# Nanobody design against a uracil-DNA glycosylase-like protein

The target is a uracil-DNA glycosylase-like domain-containing protein from Bifidobacterium bifidum.

Target sequence: MKTTFTPYDSDDVLTATVNGSGDESKITLSAQDSSNTGARIMRFATDLAARWKGAKAGAVIGGERTMWDMSEHVEHGFGPVWDSESRILVLGSMPSPKSRKAAFYYMHPQNRFWPVMQALFADPADPSDVTGDSLQSRRAFAMRHHIALWDVIASCDITGASDASIRNATPNDLTPLLRDAPIARIFTTGAKSAQLYRRLIEPRLAATGITIGMTPLPSTSPANASMRLPALIEAYRLAFQSAGALEMADETVTGL

Starting nanobody, numbered sequentially along the chain: QVKLEESGGGSVQAGGSLRLSCAASGHTSSYPEMGWFRQVPGKEREGVARILTARNFTWYADSVRDRFTISQDNAKNTVYLQMNSLKLEDTAIYYCTLISPGGSFSKGNADVWGQGTQVTVSS

Co-folded model of the target and the binder:
């Protein structure tokens, strides 16, 4: 049995082939698509196959709906990185699938976050002061340089890795961290993080009596291809210097 | 050209109180934190209390918690240390400091020091 449908937020047409009968039915989905879109469709197909045996049989009969709910509920899952000496807090929106799998921040190999932090904070006189590639070395680097890491969102509904698809977001509660660490300023990475921070975090902080500023920063994600590493370093340097997280250097103070 | 001037030290009987003041002058706006250290002769300087300049965060060493209170008057660019229920072991030279940007609260990260003010607690 074959049927075709168009997934939500996609121009692709999926062909579903149901093989077998009764409780042993299997669904095969196929699409004419690039490898990136194909990965999204294969995850959708896997999720659909997992749900087919029950209420999902009725949804296929409904056939005319052009939208499948491809969103999934996700939890942050691994908590903040901080200690009683943390000076700044850096927030993304929600960890990417790769970061959630690795249970740590900015773990996508092409994310420029750790190269930026290394450029700004590593002591050039100490060759062992490096971010490295592991969770353990990156956590140690963050703690050594007094950098706290978290995200705005504790849980949400999301399609794939798309920040634009975030729905039903519940924010993290920053209050305990801000009471227990000398965080002088909050930074958001990427425009979505800043938007969510202003919508979800700022009103809650105002109600607590905690006053703290937020400075938006450009995304270090590979999706922000227009900003190369030197430009990211300079933007982060200026922001961190103005917040007292890095010393002002006479030759690097431009006033822009 | 940043200067710190401490005042308010002196002698007091155990159980008494003193209030230390630290007036900052010059270009202080780049410093995220002010604090107090103390030094008993023959020992290293130790952290006592800290305050952020940008928001209402304070911290105290365990030995002084609940007895000492740090506060600031931004209009006067001055930090205060109210010391209550003073003990013999509080006898020390007390130093006001400015902590370098990006540093932890430690003597190695104190960029600017005052001259110190003696506090002597007697029985």
């Amino acid at each position: 049995m074959k049927t075709t449908f168009t997934p939500y937020d996609s121009d692709d047409v999926l062909t579903a082939t149901v093989n077998g009968s009764g409780d042993e039915s299997k669904i095969t989905l196929s699409a004419q698509d690039s490898s990136n879109t194909g990965a999204r469709i294969m995850r959708f197909a896997t999720d659909l196959a997992a749900r087919w045996k029950g209420a999902k049989a009725g949804a296929v009969i409904g056939g005319e709906r052009t939208m499948w709910d491809m969103s999934e509920h996700v939890e942050h899952g691994f908590g903040p990185v901080w200690d009683s000496e943390s000076r700044i807090l850096v927030l993304g929106s929600m960890p990417s699938p790769k970061s959630r799998k690795a249970a740590f921040y900015y773990m996508h190999p092409q994310n420029r976050f750790w190269p930026v932090m290394q450029a700004l904070f590593a002591d050039p006189a100490d060759p062992s002061d490096v971010t490295g590639d592991s969770l353990q070395s990156r956590r140690a680097f963050a703690m050594r340089h007094h950098i706290a890491l978290w995200d705005v969102i504790a849980s949400c509904d999301i399609t794939g890795a798309s920040d634009a698809s975030i729905r039903n977001a519940t924010p993290n509660d920053l209050t305990p961290l801000l009471r227990d660490a000398p965080i002088a300023r909050i930074f958001t990475t990427g425009a979505k993080s800043a938007q969510l921070y202003r919508r979800l975090i700022e009103p809650r902080l105002a109600a607590t009596g905690i006053t703290i500023g937020m400075t938006p920063l450009p995304s270090t994600s590979p999706a922000n291809a227009s900003m190369r590493l030197p430009a990211l370093i300079e933007a982060y340097r200026l922001a961190f210097q103005s917040a007292g997280a890095l010393e002002m250097a006479d030759e690097t103070v431009t006033g822009l | 050209q940043v200067k710190l001037e401490e005042s308010g030290g002196g002698s007091v009987q155990a159980g008494g109180s003193l209030r230390l003041s630290c007036a900052a002058s010059g270009h202080t706006s780049s410093y995220p934190e002010m604090g107090w250290f103390r030094q008993v002769p023959g020992k290293e300087r130790e952290g006592v209390a800290r305050i952020l300049t940008a928001r209402n965060f304070t911290w105290y060493a365990d030995s002084v918690r609940d007895r000492f209170t740090i506060s600031q008057d931004n209009a006067k660019n001055t930090v205060y240390l109210q010391m209550n229920s003073l003990k013999l072991e509080d006898t020390a030279i007390y130093y006001c400091t400015l902590i370098s940007p990006g540093g932890s609260f430690s003597k190695g990260n104190a960029d600017v020091w005052g001259q110190g003010t003696q506090v002597t607690v007697s029985s």

All structures and binding effects here are computed, and only experiments could confirm them.

## Around target R87

Problem: What does G103P do in the binder's CDR3?

Solution: It is predicted to impair binding. The backbone of G103 hydrogen-bonds to target R87, whereas proline only grazes target H145 and H146. Binder P101 also loses its packing on target E247, and binder F105 its backbone bond to target E85. Proline's rigid ring may distort the loop.

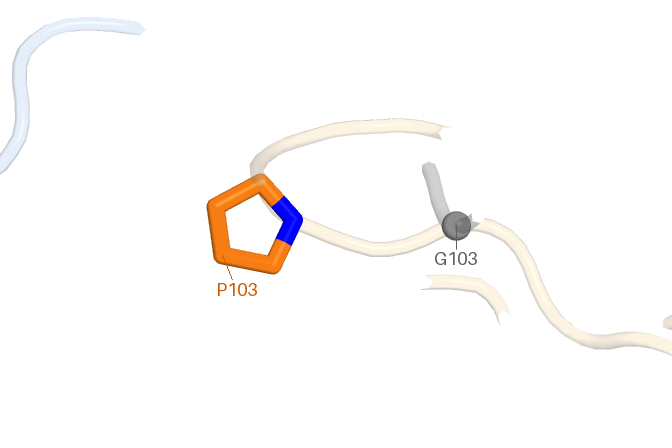
G103P with the old binder laid onto the new pose, old side chain gray and new orange; target residues, blue in close-ups, are too distant to appear. In every panel, a dashed line is a polar contact in that particular model; the discussion ignores those that don't recur across predictions.

Problem: How does E33L+I99W, spanning CDR1 and CDR3, compare?

Solution: This design is expected to be a much weaker binder, with no reliable pose. E33 packs against target R87 and forms a salt bridge with it, while I99 only brushes it. Leucine cannot pair with that charge and tryptophan may crowd it, but their effects are not separated.

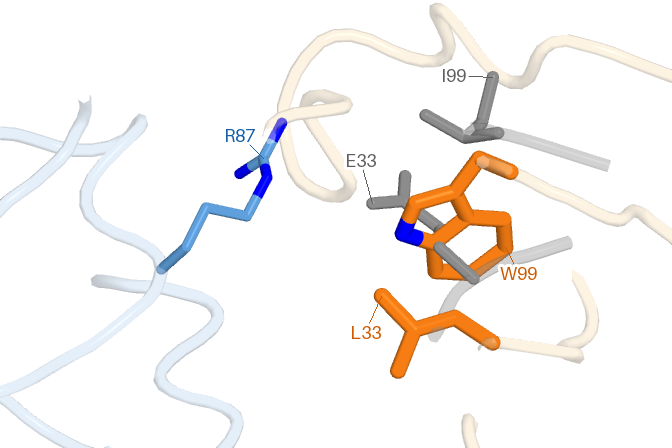
E33L+I99W beside target R87.

## CDR2 and neighboring CDR3 positions

Problem: What follows from R55I in CDR2?

Solution: The mutation is predicted to impair binding severely. R55 hydrogen-bonds to the backbone of target L178, A181 and I183 and lies against target I212. Isoleucine's side chain offers no hydrogen-bond donor, which may be why the design finds no dependable placement.

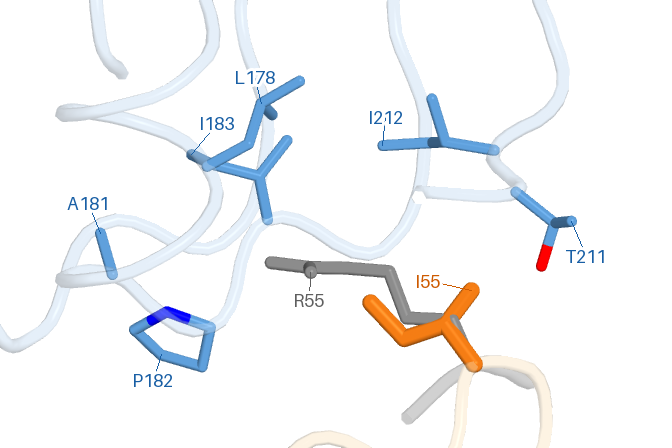
R55I laid onto the parent's pose, with target L178, A181, I183 and I212.

Problem: What about F57S+P101Y, in CDR2 and CDR3?

Solution: A far weaker binder is expected, and its pose is uncertain. F57 covers target D180, A181 and P182, and P101 rests on target G244 and E247. Serine gives up a broad ring while tyrosine replaces a compact, rigid residue, so either could be responsible.

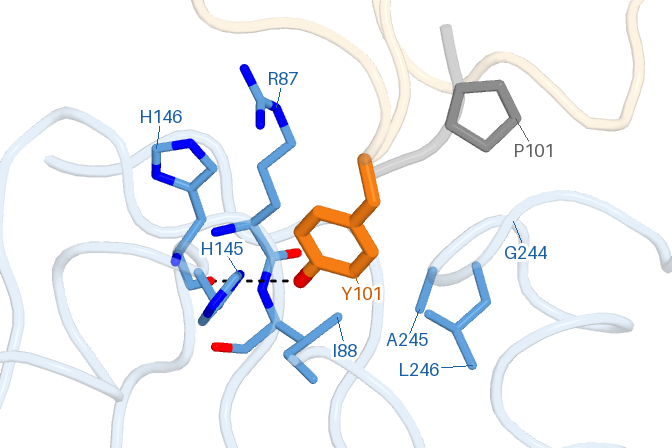
P101Y near target H145, H146, G244 and A245.

Problem: How does L52P fare in CDR2?

Solution: It is predicted to impair binding greatly, leaving no trustworthy pose. L52 makes a nonpolar contact with target P182. Proline probably fits that surface less well and may bend the loop that carries binder R55.

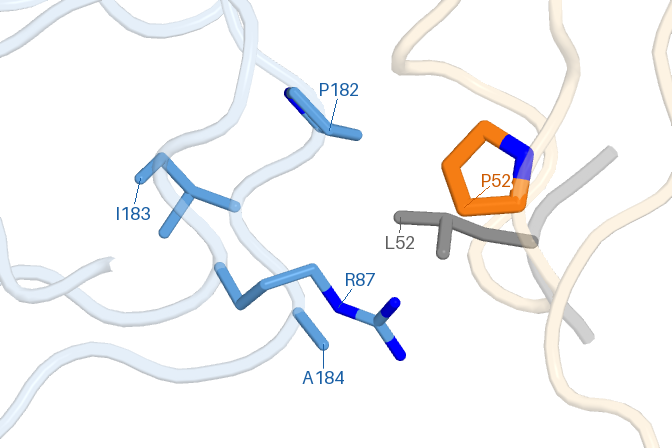
L52P near target R87, P182 and A184.

Problem: What happens with G103L in CDR3?

Solution: The design is expected to be a weaker binder. Leucine keeps the backbone bond to target R87 but adds no packing, and binder P101 leaves target E247, as it does with G103P. This suggests that the loop's shape depends on glycine's flexibility.

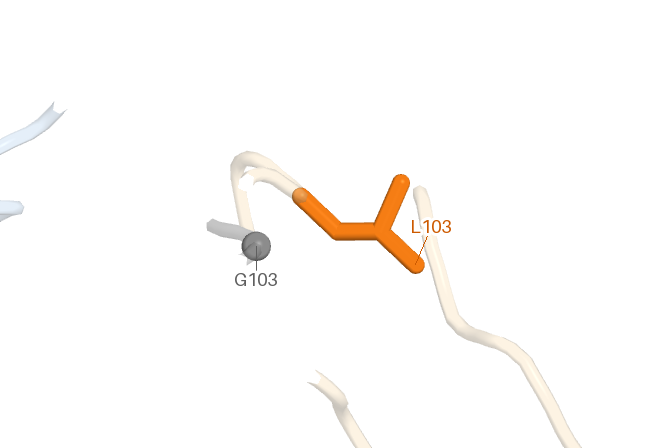
G103L, with no target residue close enough to draw.

Problem: What is the effect of R55K in CDR2?

Solution: R55K is predicted to impair binding sharply, and no convincing pose emerges. Lysine keeps the positive charge, so charge alone seems insufficient. Reaching the backbone of target L178, A181 and I183 together probably takes arginine's wide, flat guanidinium group.

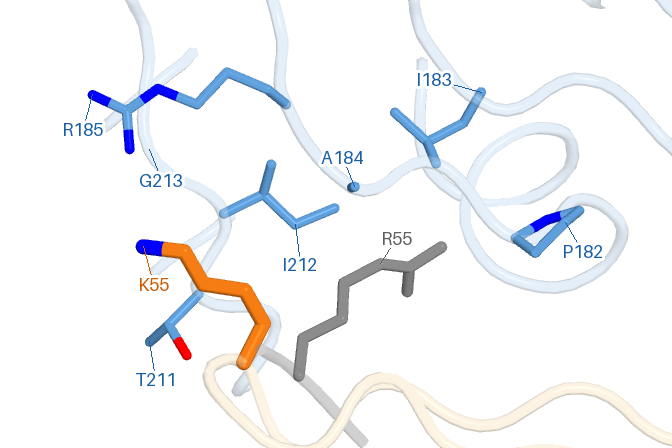
R55K near target P182, I183 and I212.

Problem: How does CDR2 respond to R50T+L52K?

Solution: The result is expected to be a much weaker binder, without a settled pose. R50 forms a salt bridge with target E85, despite lying near the like-charged target R87. Threonine removes that bridge, and lysine puts a charge where L52 meets nonpolar target P182. Both may contribute.

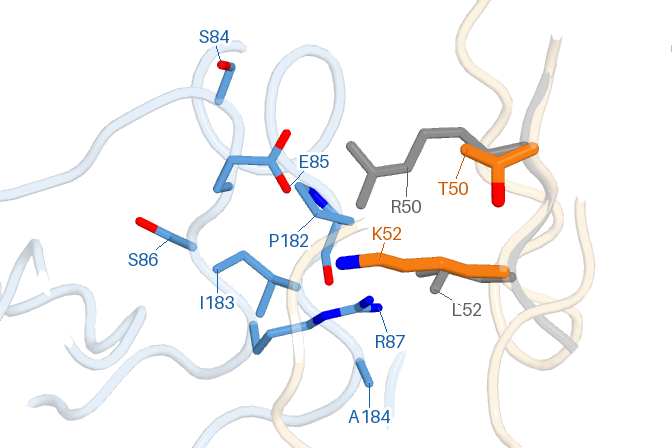
R50T+L52K laid onto the parent's pose, with target E85, R87 and P182.

## Around target E85

Problem: What does S106L do in CDR3?

Solution: It is predicted to improve binding. S106 has no persistent target contact, but leucine packs on target E85 and hydrogen-bonds to it through the backbone. Binder R50 gains a bond to the backbone of target S84, while binder P101 gains a backbone bond to target R87 and packing on target A245. Leucine plausibly rests on glutamate's nonpolar stem and steadies the loop. The parent sequence now carries S106L.

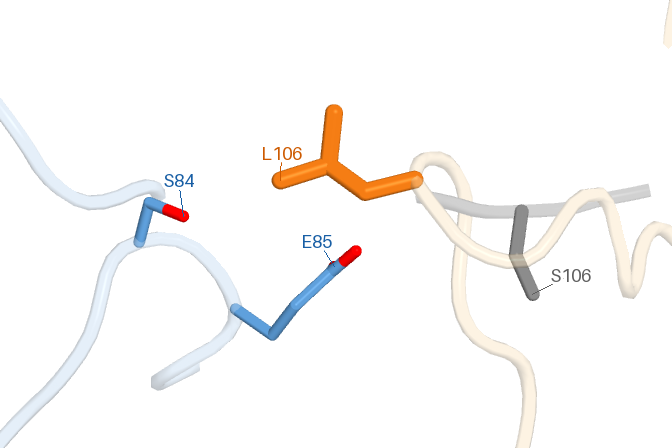
S106L with the old binder laid onto the new pose, beside target S84 and E85.

Problem: How does G103Y+F105L in CDR3 compare with this parent sequence?

Solution: It is expected to be a far weaker binder. G103's backbone now bonds to target H146, and tyrosine keeps that bond while packing on target H145. F105's backbone bond to target E85 gives way to leucine packing on target R87.

The pose shifts, and binder W59 reaches target P182. However, binder R50 loses its links to target S84 and E85, and binder P101 its bond to target R87. The new packing apparently cannot repay these losses, though neither mutation is isolated.

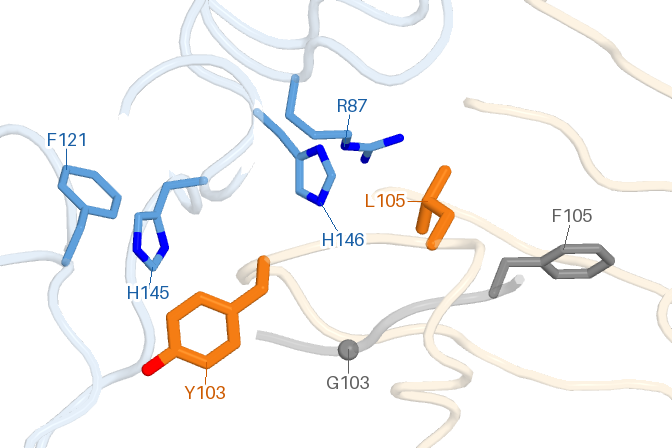
G103Y+F105L with the old binder laid onto the new pose, near target R87, H145 and H146.

Problem: What comes of R50H+P101Y, in CDR2 and CDR3?

Solution: The pair is predicted to impair binding heavily, and the pose becomes unreliable. R50 engages target S84, E85 and P182, while P101 engages target R87, G244, A245 and E247. Shorter, mostly neutral histidine is a poor salt-bridge partner, and tyrosine may not fit proline's space. Their shares are unknown.

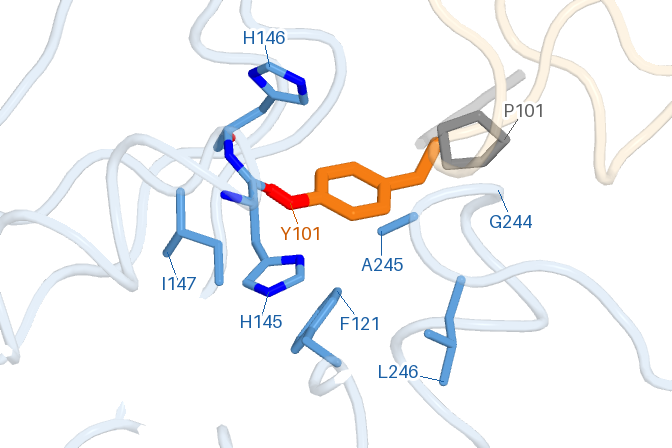
P101Y near target H145, H146, G244 and A245.

## The target's P182 and H146 surfaces

Problem: How does L52F fare in CDR2?

Solution: A much weaker binder is expected. Phenylalanine keeps leucine's packing on target P182 and adds target R87. Binder A54 gains target A184, while binder F57 loses target R179. These contacts do not readily explain so large a drop, though the ring may displace its neighbors.

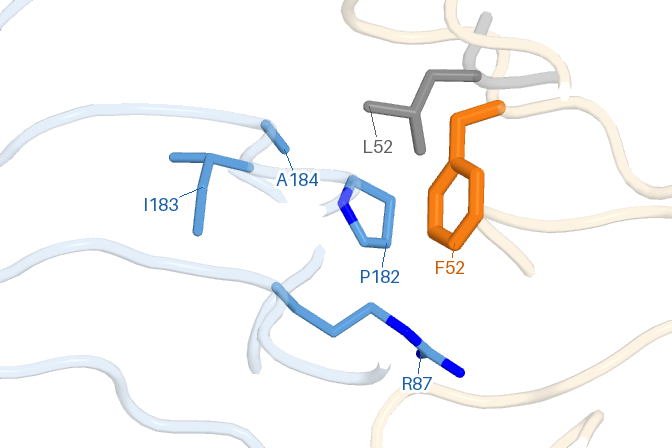
L52F near target R87, P182 and A184.

Problem: What about G103A+F105G in CDR3?

Solution: This combination is predicted to impair binding strongly, with no credible pose. In the parent sequence, G103 bonds to target H146 and F105 to target E85, both through the backbone. Moving the flexible glycine could misalign those bonds, but the mutations cannot be judged separately.

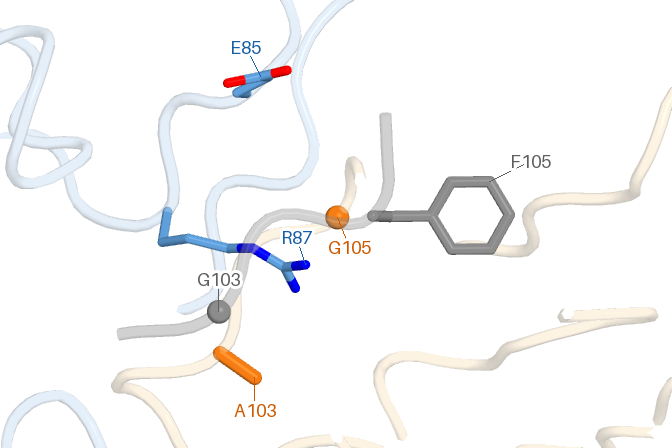
G103A+F105G near target E85 and R87.

Problem: What does R55F do in CDR2?

Solution: The design is expected to be a far weaker binder and cannot be placed with confidence. An aromatic ring might pack on target I212, but it cannot replace arginine's hydrogen bonds to the backbone of target L178, A181 and I183.

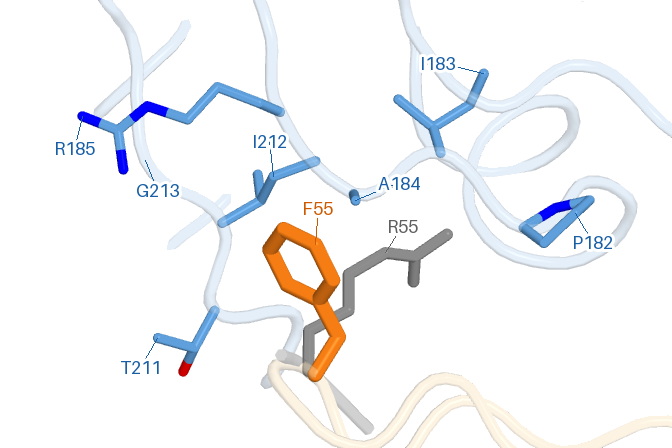
R55F laid onto the parent's pose, near target P182, I183 and I212.

Problem: What is the effect of F57W in CDR2?

Solution: It is predicted to impair binding substantially. F57 lies across target R179 to P182, whereas tryptophan holds no steady contact. The pose moves, breaking binder R50's salt bridge and binder F105's backbone bond to target E85, along with binder R55's bond to target A181. The larger ring probably does not fit.

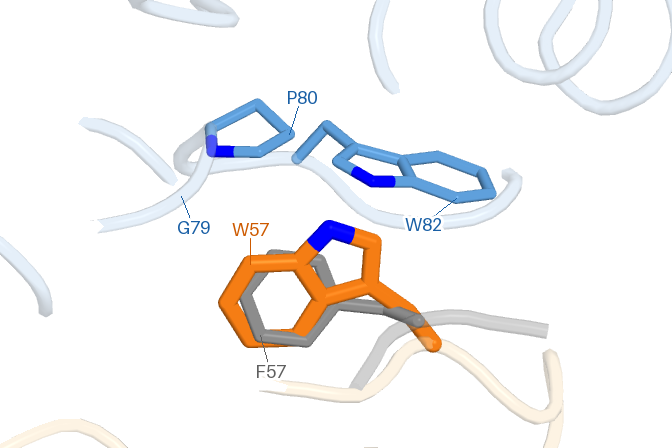
F57W with the old binder laid onto the new pose, near target G79, P80 and W82.

Problem: How does R55K+G102N, in CDR2 and CDR3, compare?

Solution: It is expected to be a much weaker binder, lacking a reliable pose. G102 only skims target H146, while R55 grips the target backbone at L178, A181 and I183. R55K alone has a similar effect on the starting design, so this says little about asparagine.

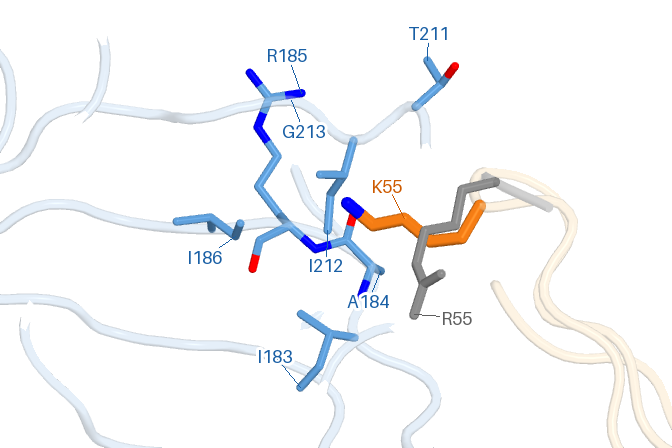
R55K laid onto the parent's pose, near target I183, A184 and I212.

Problem: What follows from A54S+G102R, in CDR2 and CDR3?

Solution: The pair is predicted to improve binding. A54 has no lasting contact, and serine just touches target A184. G102 skims target H146, and arginine also brushes target F121, H145 and E247. Binder D111 no longer sits near the like-charged target E247, which may ease repulsion. Such light contacts do not clearly explain the gain, and neither mutation can take sole credit. Both join the parent sequence.

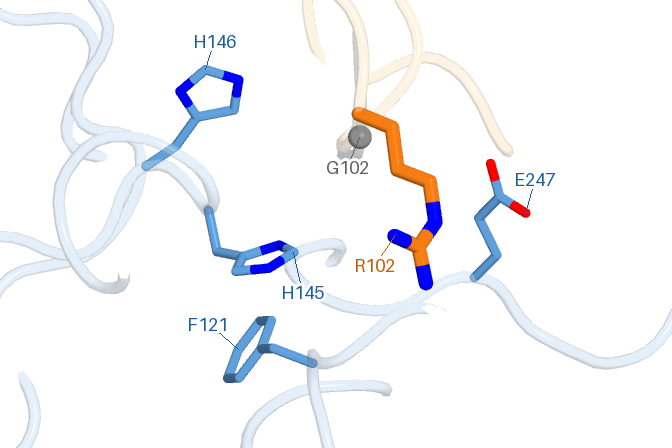
G102R near target F121, H145, H146 and E247.

## What this target wants

The best design carries A54S+G102R+S106L. It is expected to be a much stronger binder than the start, although its modelled interface is only moderately confident.

Final sequence: QVKLEESGGGSVQAGGSLRLSCAASGHTSSYPEMGWFRQVPGKEREGVARILTSRNFTWYADSVRDRFTISQDNAKNTVYLQMNSLKLEDTAIYYCTLISPRGSFLKGNADVWGQGTQVTVSS

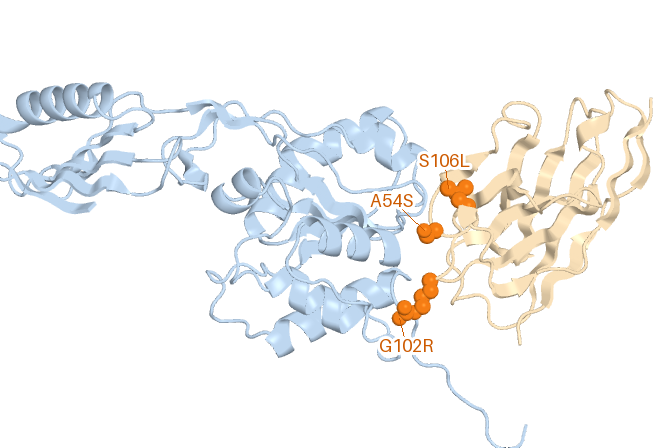
The final complex, with the target pale blue, the binder pale orange and the changed side chains as orange spheres.

In CDR2, the predictions favor arginine at 55 to hydrogen-bond with the target backbone at L178, A181 and I183. Nearby, they favor closely sized nonpolar side chains: L52 on target P182 and A184, and F57 across target R179 to P182.

They also favor keeping the salt bridges from binder E33 to target R87 and from binder R50 to target E85, plus a compact binder P101, although these positions are changed only in paired mutations.

In CDR3, the predictions favor glycine at 103, backbone bonds to target E85, R87 and H146, and leucine at 106 against target S84 and E85. Binder S54 and R102 are supported only as a pair.

The predictions argue against replacing binder R55, even with lysine, enlarging 52 or 57, putting proline at 52, or adding a side chain at 103. Both predicted gains come from positions that previously make little or no contact.